Engineer: The target is Leucine-rich repeat-containing protein 51, from Scleractinia.

Target sequence: MNSKNKPKVSSAIDTVNEMYSPLDFSYKCLAGVQDALDEEPRPGPHKVERTEGSGQFKANSIRFCYNAISDLENLSSTLEHILENPLELAWLDLSFNDISNIDKVLLQYPKLKILYLHSNNIEKLSEVDKLAELPELISLTLHGNHIENLPGYKEHIISTLPRLKTLDFISITNQNRAEARLSRERVRKK

Starting binder: MKLEELTDEQIVFLAEAAFFKNDLEMLDRIMKEAKFKTPEAEKKAKFYYNIGKLRAEEEKKNQ

The two are predicted to dock like this:
Amino acid sequence: MNSKNKPKVSSAIDTVNEMYSPLDFSYKCLAGVQDALDEEPRPGPHKVERTEGSGQFKANSIRFCYNAISDLENLSSTLEHILENPLELAWLDLSFNDISNIDKVLLQYPKLKILYLHSNNIEKLSEVDKLAELPELISLTLHGNHIENLPGYKEHIISTLPRLKTLDFISITNQNRAEARLSRERVRKK
Amino acid sequence: MKLEELTDEQIVFLAEAAFFKNDLEMLDRIMKEAKFKTPEAEKKAKFYYNIGKLRAEEEKKNQ
Repeated sequence: MNSKNKPKVSSAIDTVNEMYSPLDFSYKCLAGVQDALDEEPRPGPHKVERTEGSGQFKANSIRFCYNAISDLENLSSTLEHILENPLELAWLDLSFNDISNIDKVLLQYPKLKILYLHSNNIEKLSEVDKLAELPELISLTLHGNHIENLPGYKEHIISTLPRLKTLDFISITNQNRAEARLSRERVRKK
Repeated sequence: MKLEELTDEQIVFLAEAAFFKNDLEMLDRIMKEAKFKTPEAEKKAKFYYNIGKLRAEEEKKNQ
């Protein structure tokens, strides 16, 4: 039976793919983000235009997933070479890498809305505190890191990032935020 | 499409795409029909299956 009317539930991920048309450096065996300078992005459903002269890409999103990236050293210099407007970066996909630290370099991108870090090596809740100054961050993933198994994982993130709308692809509700406030009050340091 | 004839990389790519599209039917098919050659590929595909199902369950609770 041909299913012509199969219901589709729109998700944040589907919306991001439709809205941003990312530069795709996935599966490039990158050990550091700067290794992308020696690579061509994978073709996607939408062509990403280049600036005449410089050859920089007119994209506001990049996928670095499925590589062996261990840190974000050189992220700033790499994006300056690749992107026409690095300050307009809105979606950064670093999932399925070997990252252990959330680097404050990310604060150089004040329009960052979506950050995927799932399936990396992040172990400390305090790493999330470094994202607190990102004014437009609304979607974060950390599932599949050691941090996920720590007591108070969700409550810490929700408390630290009051504008966050989605954690680990799941919407944050008003009840979730109320529970996080009560949990923080019970364990507040004196 | 015959999922059992796909390579591990193709299966993981399909699972990721199905997850991005919120296509739970395709995720179910992948876990039932695909022939994984490595446990690493199976773990990656199962990641998308598990979080896709969890998301669907959580969205029903938050009506």

All structures and binding effects here are computed rather than measured.

What does I51M do in the binder's third helix?

Analyst: It is expected to enhance affinity greatly. Isoleucine only grazes the target's D168 and F169, whereas methionine settles against target H143, F169 and I170. Its longer, unbranched side chain probably reaches a surface that isoleucine cannot. Elsewhere, binder V12 gains contact with target Y27, and binder F13 with target Y66. This mutant becomes the running best, so M51 is carried forward.

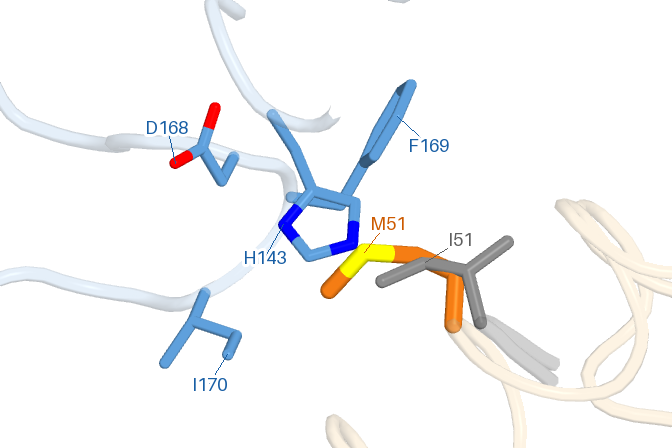
I51M beside target H143, D168, F169 and I170, with the old side chain gray, the new one orange and target residues blue. Here and below, any dashes link polar atoms that lie close in one sampled model; the text goes by what most predictions agree on, which may be fewer bonds.

Engineer: What about adding V12F+E16M+A17M in the first helix?

Analyst: The modelled interaction gets much weaker, with no reliable placement of the binder. In the running best, V12 rests on target Y27 and Y66, E16 forms a salt bridge with target R63, and A17 lies against target A12 and I13. Larger side chains at 12 and 17 may crowd the interface, and M16 cannot form the salt bridge, but their effects are not separated here.

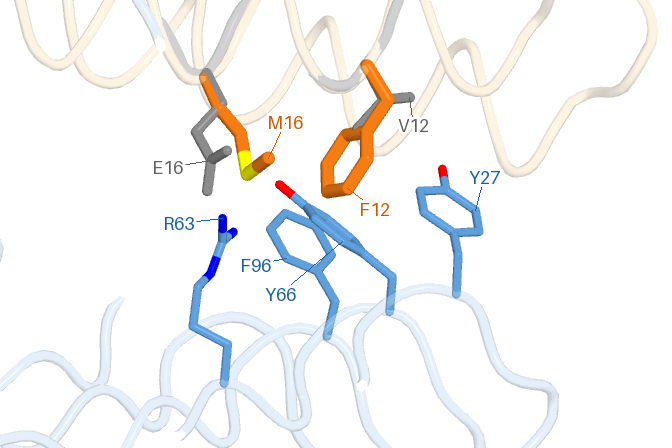
E16M and V12F overlaid on the earlier pose, with target Y27, R63, Y66 and F96.

Engineer: How does F13V+K44A+R55W fare?

Analyst: Predicted affinity falls sharply, and the binding pose becomes uncertain. Binder F13, in the first helix, normally touches target I13, S26, Y27, R42 and Y66. In the third helix, K44 lies along target Y66 and F96, and R55 along target F169 and I170. Valine and alanine offer less packing surface, while tryptophan adds rigid bulk. Any of these could contribute.

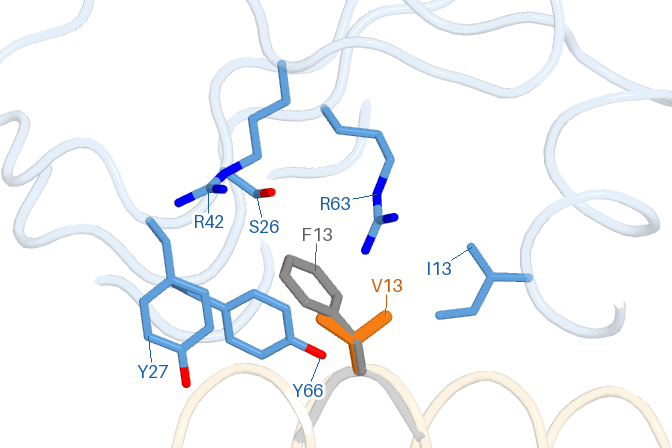
F13V overlaid on the earlier pose, with target I13, S26, Y27, R42, R63 and Y66.

Engineer: And Y48F, in the third helix?

Analyst: That is expected to reduce affinity. The ring still meets target F96, but removing the hydroxyl removes the hydrogen bond to target Y66. The binder shifts: its F20 gains target I13, but its V12 and F13 both lose target Y27, and F13 also loses target Y66. The hydrogen bond may therefore help hold the first helix in position too.

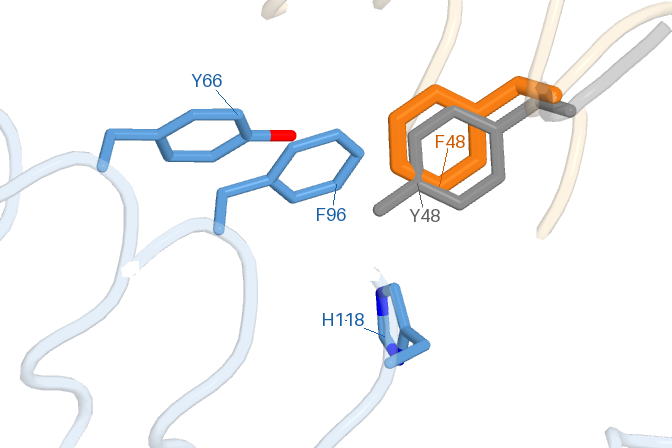
Y48F with target Y66, F96 and H118.

Engineer: What happens with V12L alone?

Analyst: The modelled interaction becomes far weaker. Valine fits against target Y27 and Y66, while the leucine mutant has no dependable pose. Both residues are hydrophobic, so shape is the likely issue: leucine extends farther and branches farther from the backbone. A tight space here would also fit the result for the mutant containing V12F.

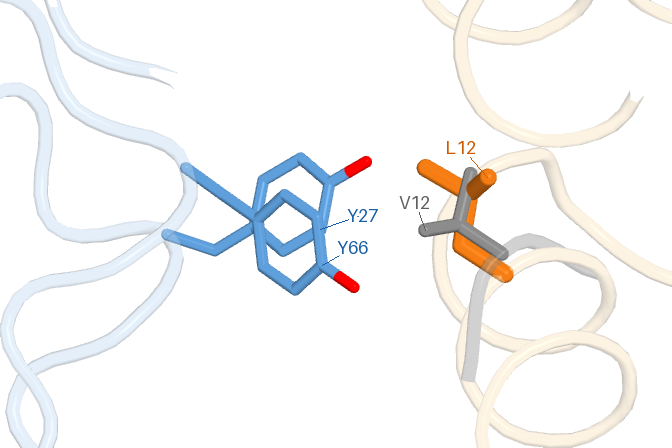
V12L overlaid on the earlier pose, with target Y27 and Y66.

Engineer: What comes of F13D+K44G+N62V?

Analyst: A large reduction in affinity is expected, and the new contacts cannot be assigned. Aspartate puts a charge where the binder's F13 ring sits among target residues including Y27 and Y66. Glycine removes the side chain that covers target Y66 and F96, and may loosen the helix. Binder N62, near the end of the third helix, originally touches target T173. No single mutation can be blamed.

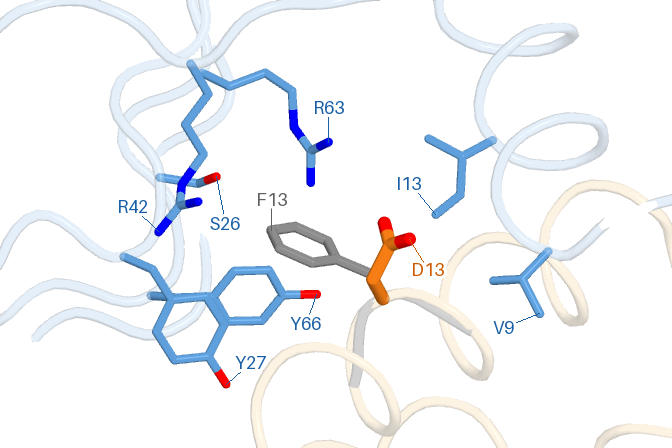
F13D overlaid on the earlier pose, with target V9, I13, S26, Y27, R42, R63 and Y66.

Engineer: How about E9K+K44I+R55K?

Analyst: Together they make the modelled interaction much weaker, leaving no trustworthy pose. Binder E9, in the first helix, leans on target Y27 and pairs with target R42. Lysine would turn that charge attraction into repulsion, which is a plausible cause. However, the side chains facing target Y66 and F96 at position 44, and target F169 and I170 at position 55, change as well.

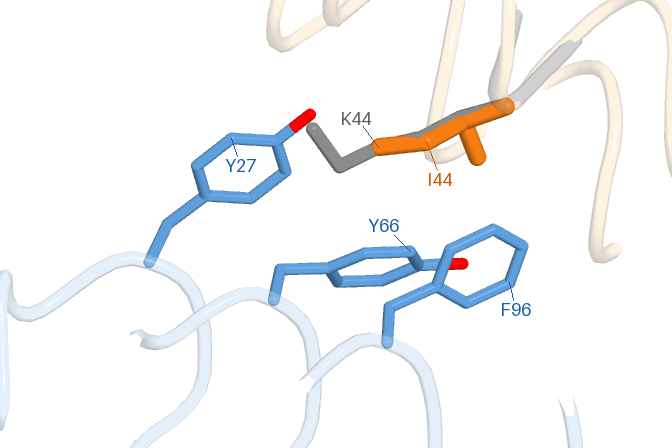
K44I overlaid on the earlier pose, with target Y27, Y66 and F96.

Engineer: What does F13Q do by itself?

Analyst: It is expected to reduce affinity greatly, and the binder cannot be placed with confidence. This isolates position 13. Glutamine is polar and flexible, and probably cannot replace the broad, flat surface that phenylalanine presents to target I13, S26, Y27, R42 and Y66. Losing that ring could also account for the results with valine or aspartate there.

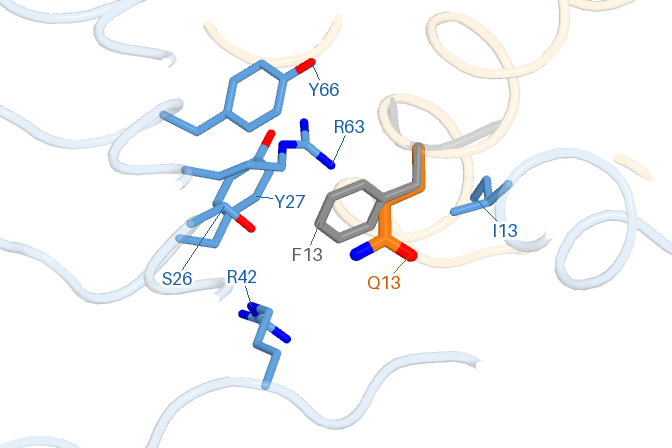
F13Q overlaid on the earlier pose, with target I13, S26, Y27, R42, R63 and Y66.

Engineer: And the combination E9T+F47Y+R55H?

Analyst: The modelled interaction weakens greatly, with no clear bound arrangement. Binder F47, in the third helix, normally nestles against target F96, H118 and H143, where an added hydroxyl might lack room or a partner. Threonine at 9 also gives up the charge that pairs with target R42, and histidine at 55 has less reach toward target F169 and I170. Their shares are unresolved.

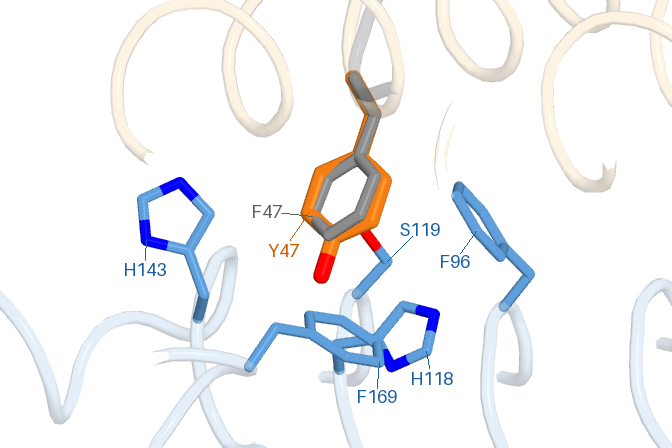
F47Y overlaid on the earlier pose, with target F96, H118, S119, H143 and F169.

Engineer: Where does F20E+F47Y+Y48H land?

Analyst: Far below the running best in predicted affinity, and without a reliable pose. Binder F20, in the first helix, contacts target V16, Y116 and F169, a largely nonpolar setting that probably suits glutamate poorly. Histidine at 48 may not reproduce tyrosine's bond to target Y66 or its packing with target F96. F47Y again comes with other mutations, so its own effect remains unknown.

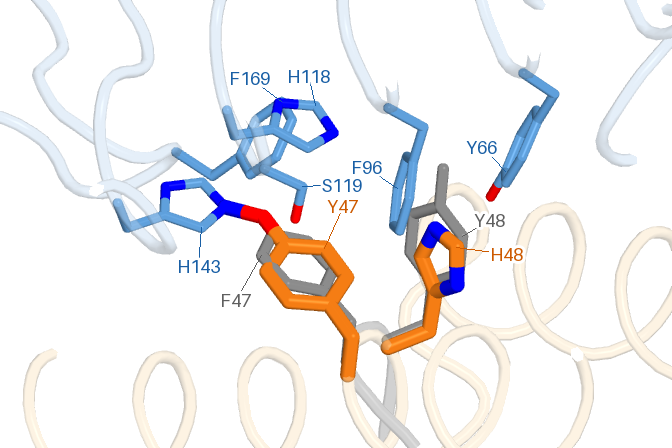
F47Y and Y48H with target Y66, F96, H118, S119, H143 and F169.

Engineer: What about E9P+F19Y+K21M, all in the first helix?

Analyst: This mutant is expected to have much lower affinity, and its placement is unresolved. Proline removes the charge facing target R42 and can disturb a helix. Tyrosine adds a polar group to the binder ring that rests on target F169. Binder K21 only brushes target P7, making its replacement a less obvious cause, though it cannot be excluded.

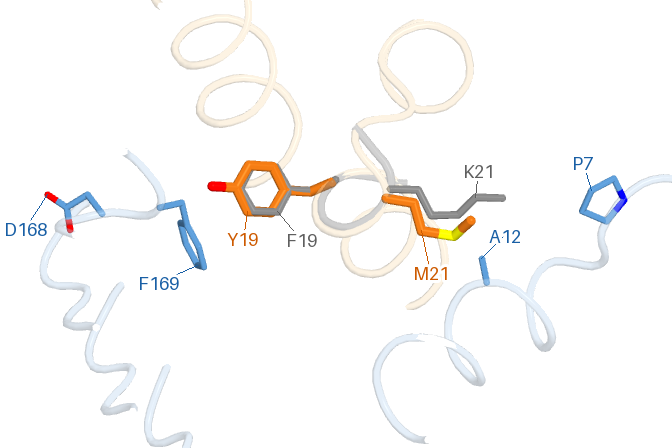
K21M and F19Y overlaid on the earlier pose, with target P7, A12, D168 and F169.

Engineer: How does E16D+R55E+E59K compare?

Analyst: Its modelled interaction is far weaker, and no convincing pose emerges. Binder E16 pairs with target R63 while lying near the negatively charged target D93, so shortening it could upset that balance. R55E reverses the charge of a side chain lying on target F169 and I170. Binder E59, late in the third helix, has only glancing contact with target I170 and S171 before mutation.

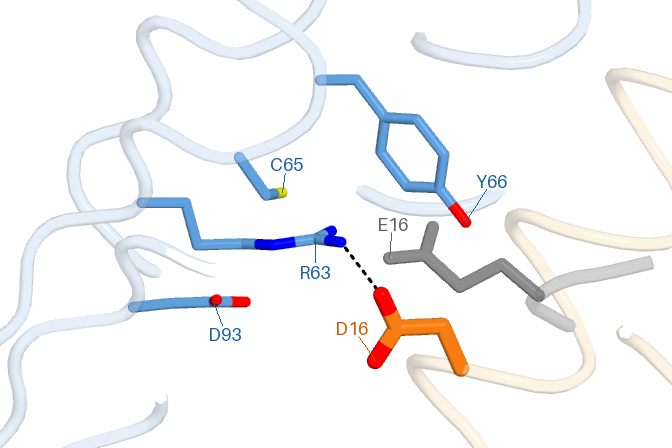
E16D with target R63, C65, Y66 and D93.

Engineer: What is the effect of F47T alone?

Analyst: It is expected to reduce affinity steeply. The mutant's contacts are too uncertain to describe, but threonine is much smaller than the ring that spans target F96, H118 and H143. It also favors helices less. Lost packing, perhaps with a less stable helix, is a reasonable inference.

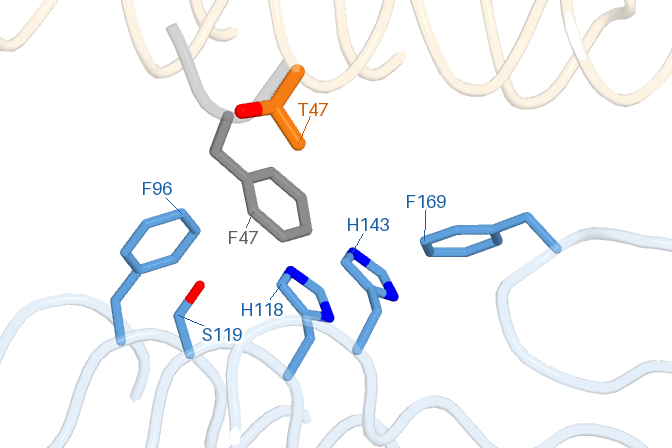
F47T with target F96, H118, S119, H143 and F169.

Engineer: And E16D on its own?

Analyst: The modelled interaction again gets much weaker, with no settled pose, so this mutation is damaging even without R55E and E59K. Aspartate keeps the negative charge but is one methylene shorter. That suggests the salt bridge to target R63 depends on reach as well as charge.

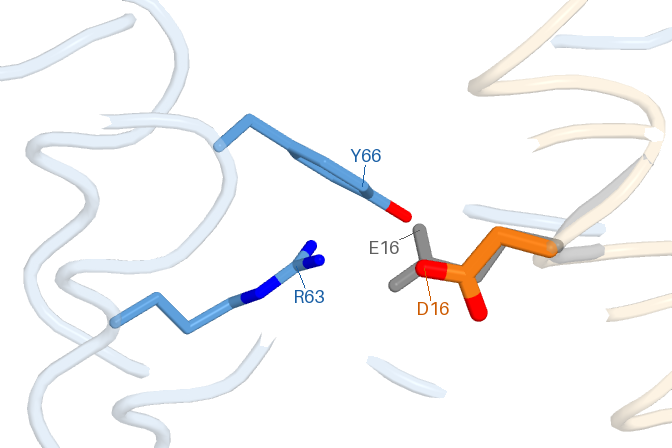
E16D overlaid on the earlier pose, with target R63 and Y66.

Engineer: What does E40R+E42K+K44I do in the third helix?

Analyst: It is expected to enhance affinity. Binder E40 has no lasting target contact, but arginine there hydrogen-bonds to the backbone of target N67 and F96. I44 keeps the packing with target Y66 and F96 using a fully nonpolar side chain, while position 42 makes no consistent contact before or after. The pose shifts, and binder E16 is no longer close to the like charge of target D93.

The gain cannot be assigned to one mutation. Still, isoleucine is tolerated at 44 here, which points toward the other mutations as the trouble in E9K+K44I+R55K. This mutant becomes the running best, carrying all three mutations forward with M51.

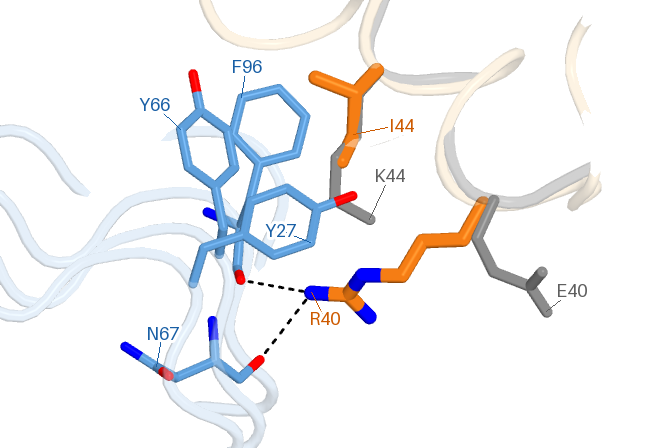
K44I and E40R with target Y27, Y66, N67 and F96.

Engineer: How does V12L behave on this background?

Analyst: The modelled interaction gets far weaker. Leucine keeps contact with target Y27 but loses target Y66. The binder moves, separating its F13 from target S26 and its L54 from target I170. Leucine thus fares poorly on both backgrounds, supporting the idea that extra length at 12 disturbs the fit of both helices.

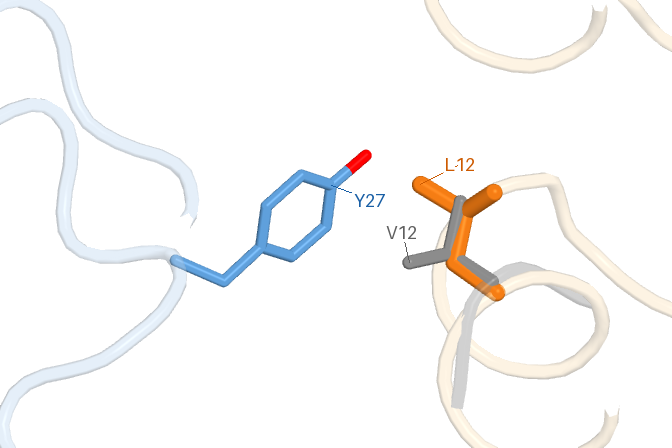
V12L with target Y27, the previous binder overlaid on the new pose.

Engineer: And M51Q?

Analyst: That mutation is expected to reduce affinity. Glutamine touches target H143 and adds a hydrogen bond to it, but gives up methionine's contacts with target F169 and I170. Binder L54 and R55 also lose target I170. The new bond apparently does not repay the lost hydrophobic packing, so methionine stays.

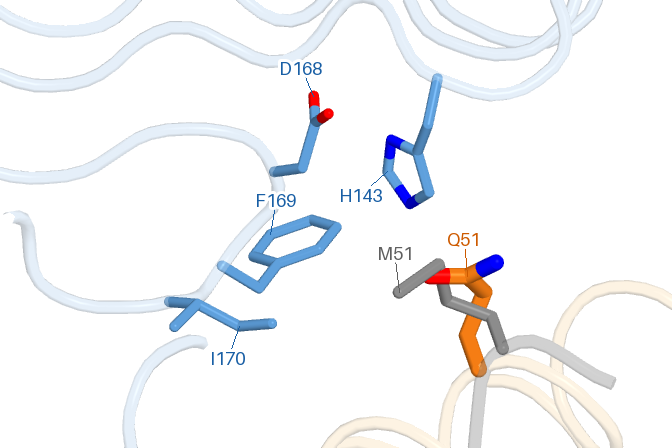
M51Q with target H143, D168, F169 and I170.

Engineer: Which design is best overall?

Analyst: The one carrying E40R+E42K+K44I+I51M. Its predicted affinity is far higher than the starting binder's, and its interface is modelled with confidence.

Final binder: MKLEELTDEQIVFLAEAAFFKNDLEMLDRIMKEAKFKTPRAKKIAKFYYNMGKLRAEEEKKNQ

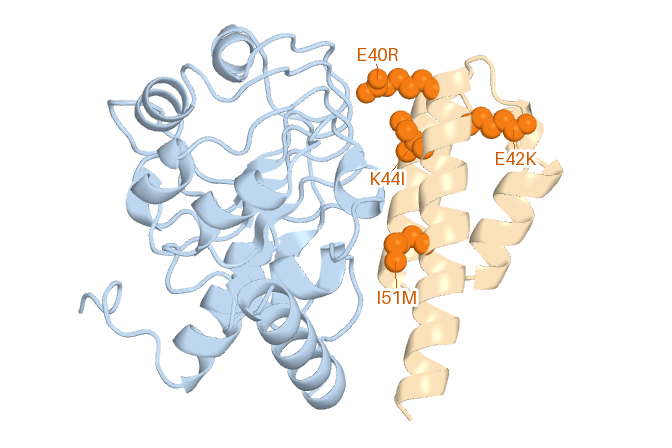
The final complex, with the target pale blue, the binder pale orange and side chains that differ from the start as orange spheres.

Engineer: What does this target want from a binder?

Analyst: On the binder's first helix, the predictions favor a compact valine at 12 and a phenylalanine at 13 against target Y27 and Y66, plus a glutamate at 16 long enough to reach target R63. Binder E9 pairs with target R42, and binder F19 and F20 cover target F169, although those positions change only in combinations.

On the third helix, they favor phenylalanine at 47 against target F96, H118 and H143, tyrosine at 48 for its hydrogen bond to target Y66, and a flexible, nonpolar methionine at 51 for target H143, F169 and I170. Binder L54, R55 and E58 complete the packing around target I170. Arginine at 40 and isoleucine at 44 are favored as part of a set with lysine at 42.

The predictions argue against enlarging position 12, shortening 16, removing the rings at 13 or 47, dropping the hydroxyl at 48, or trading hydrophobic contact at 51 for a polar bond.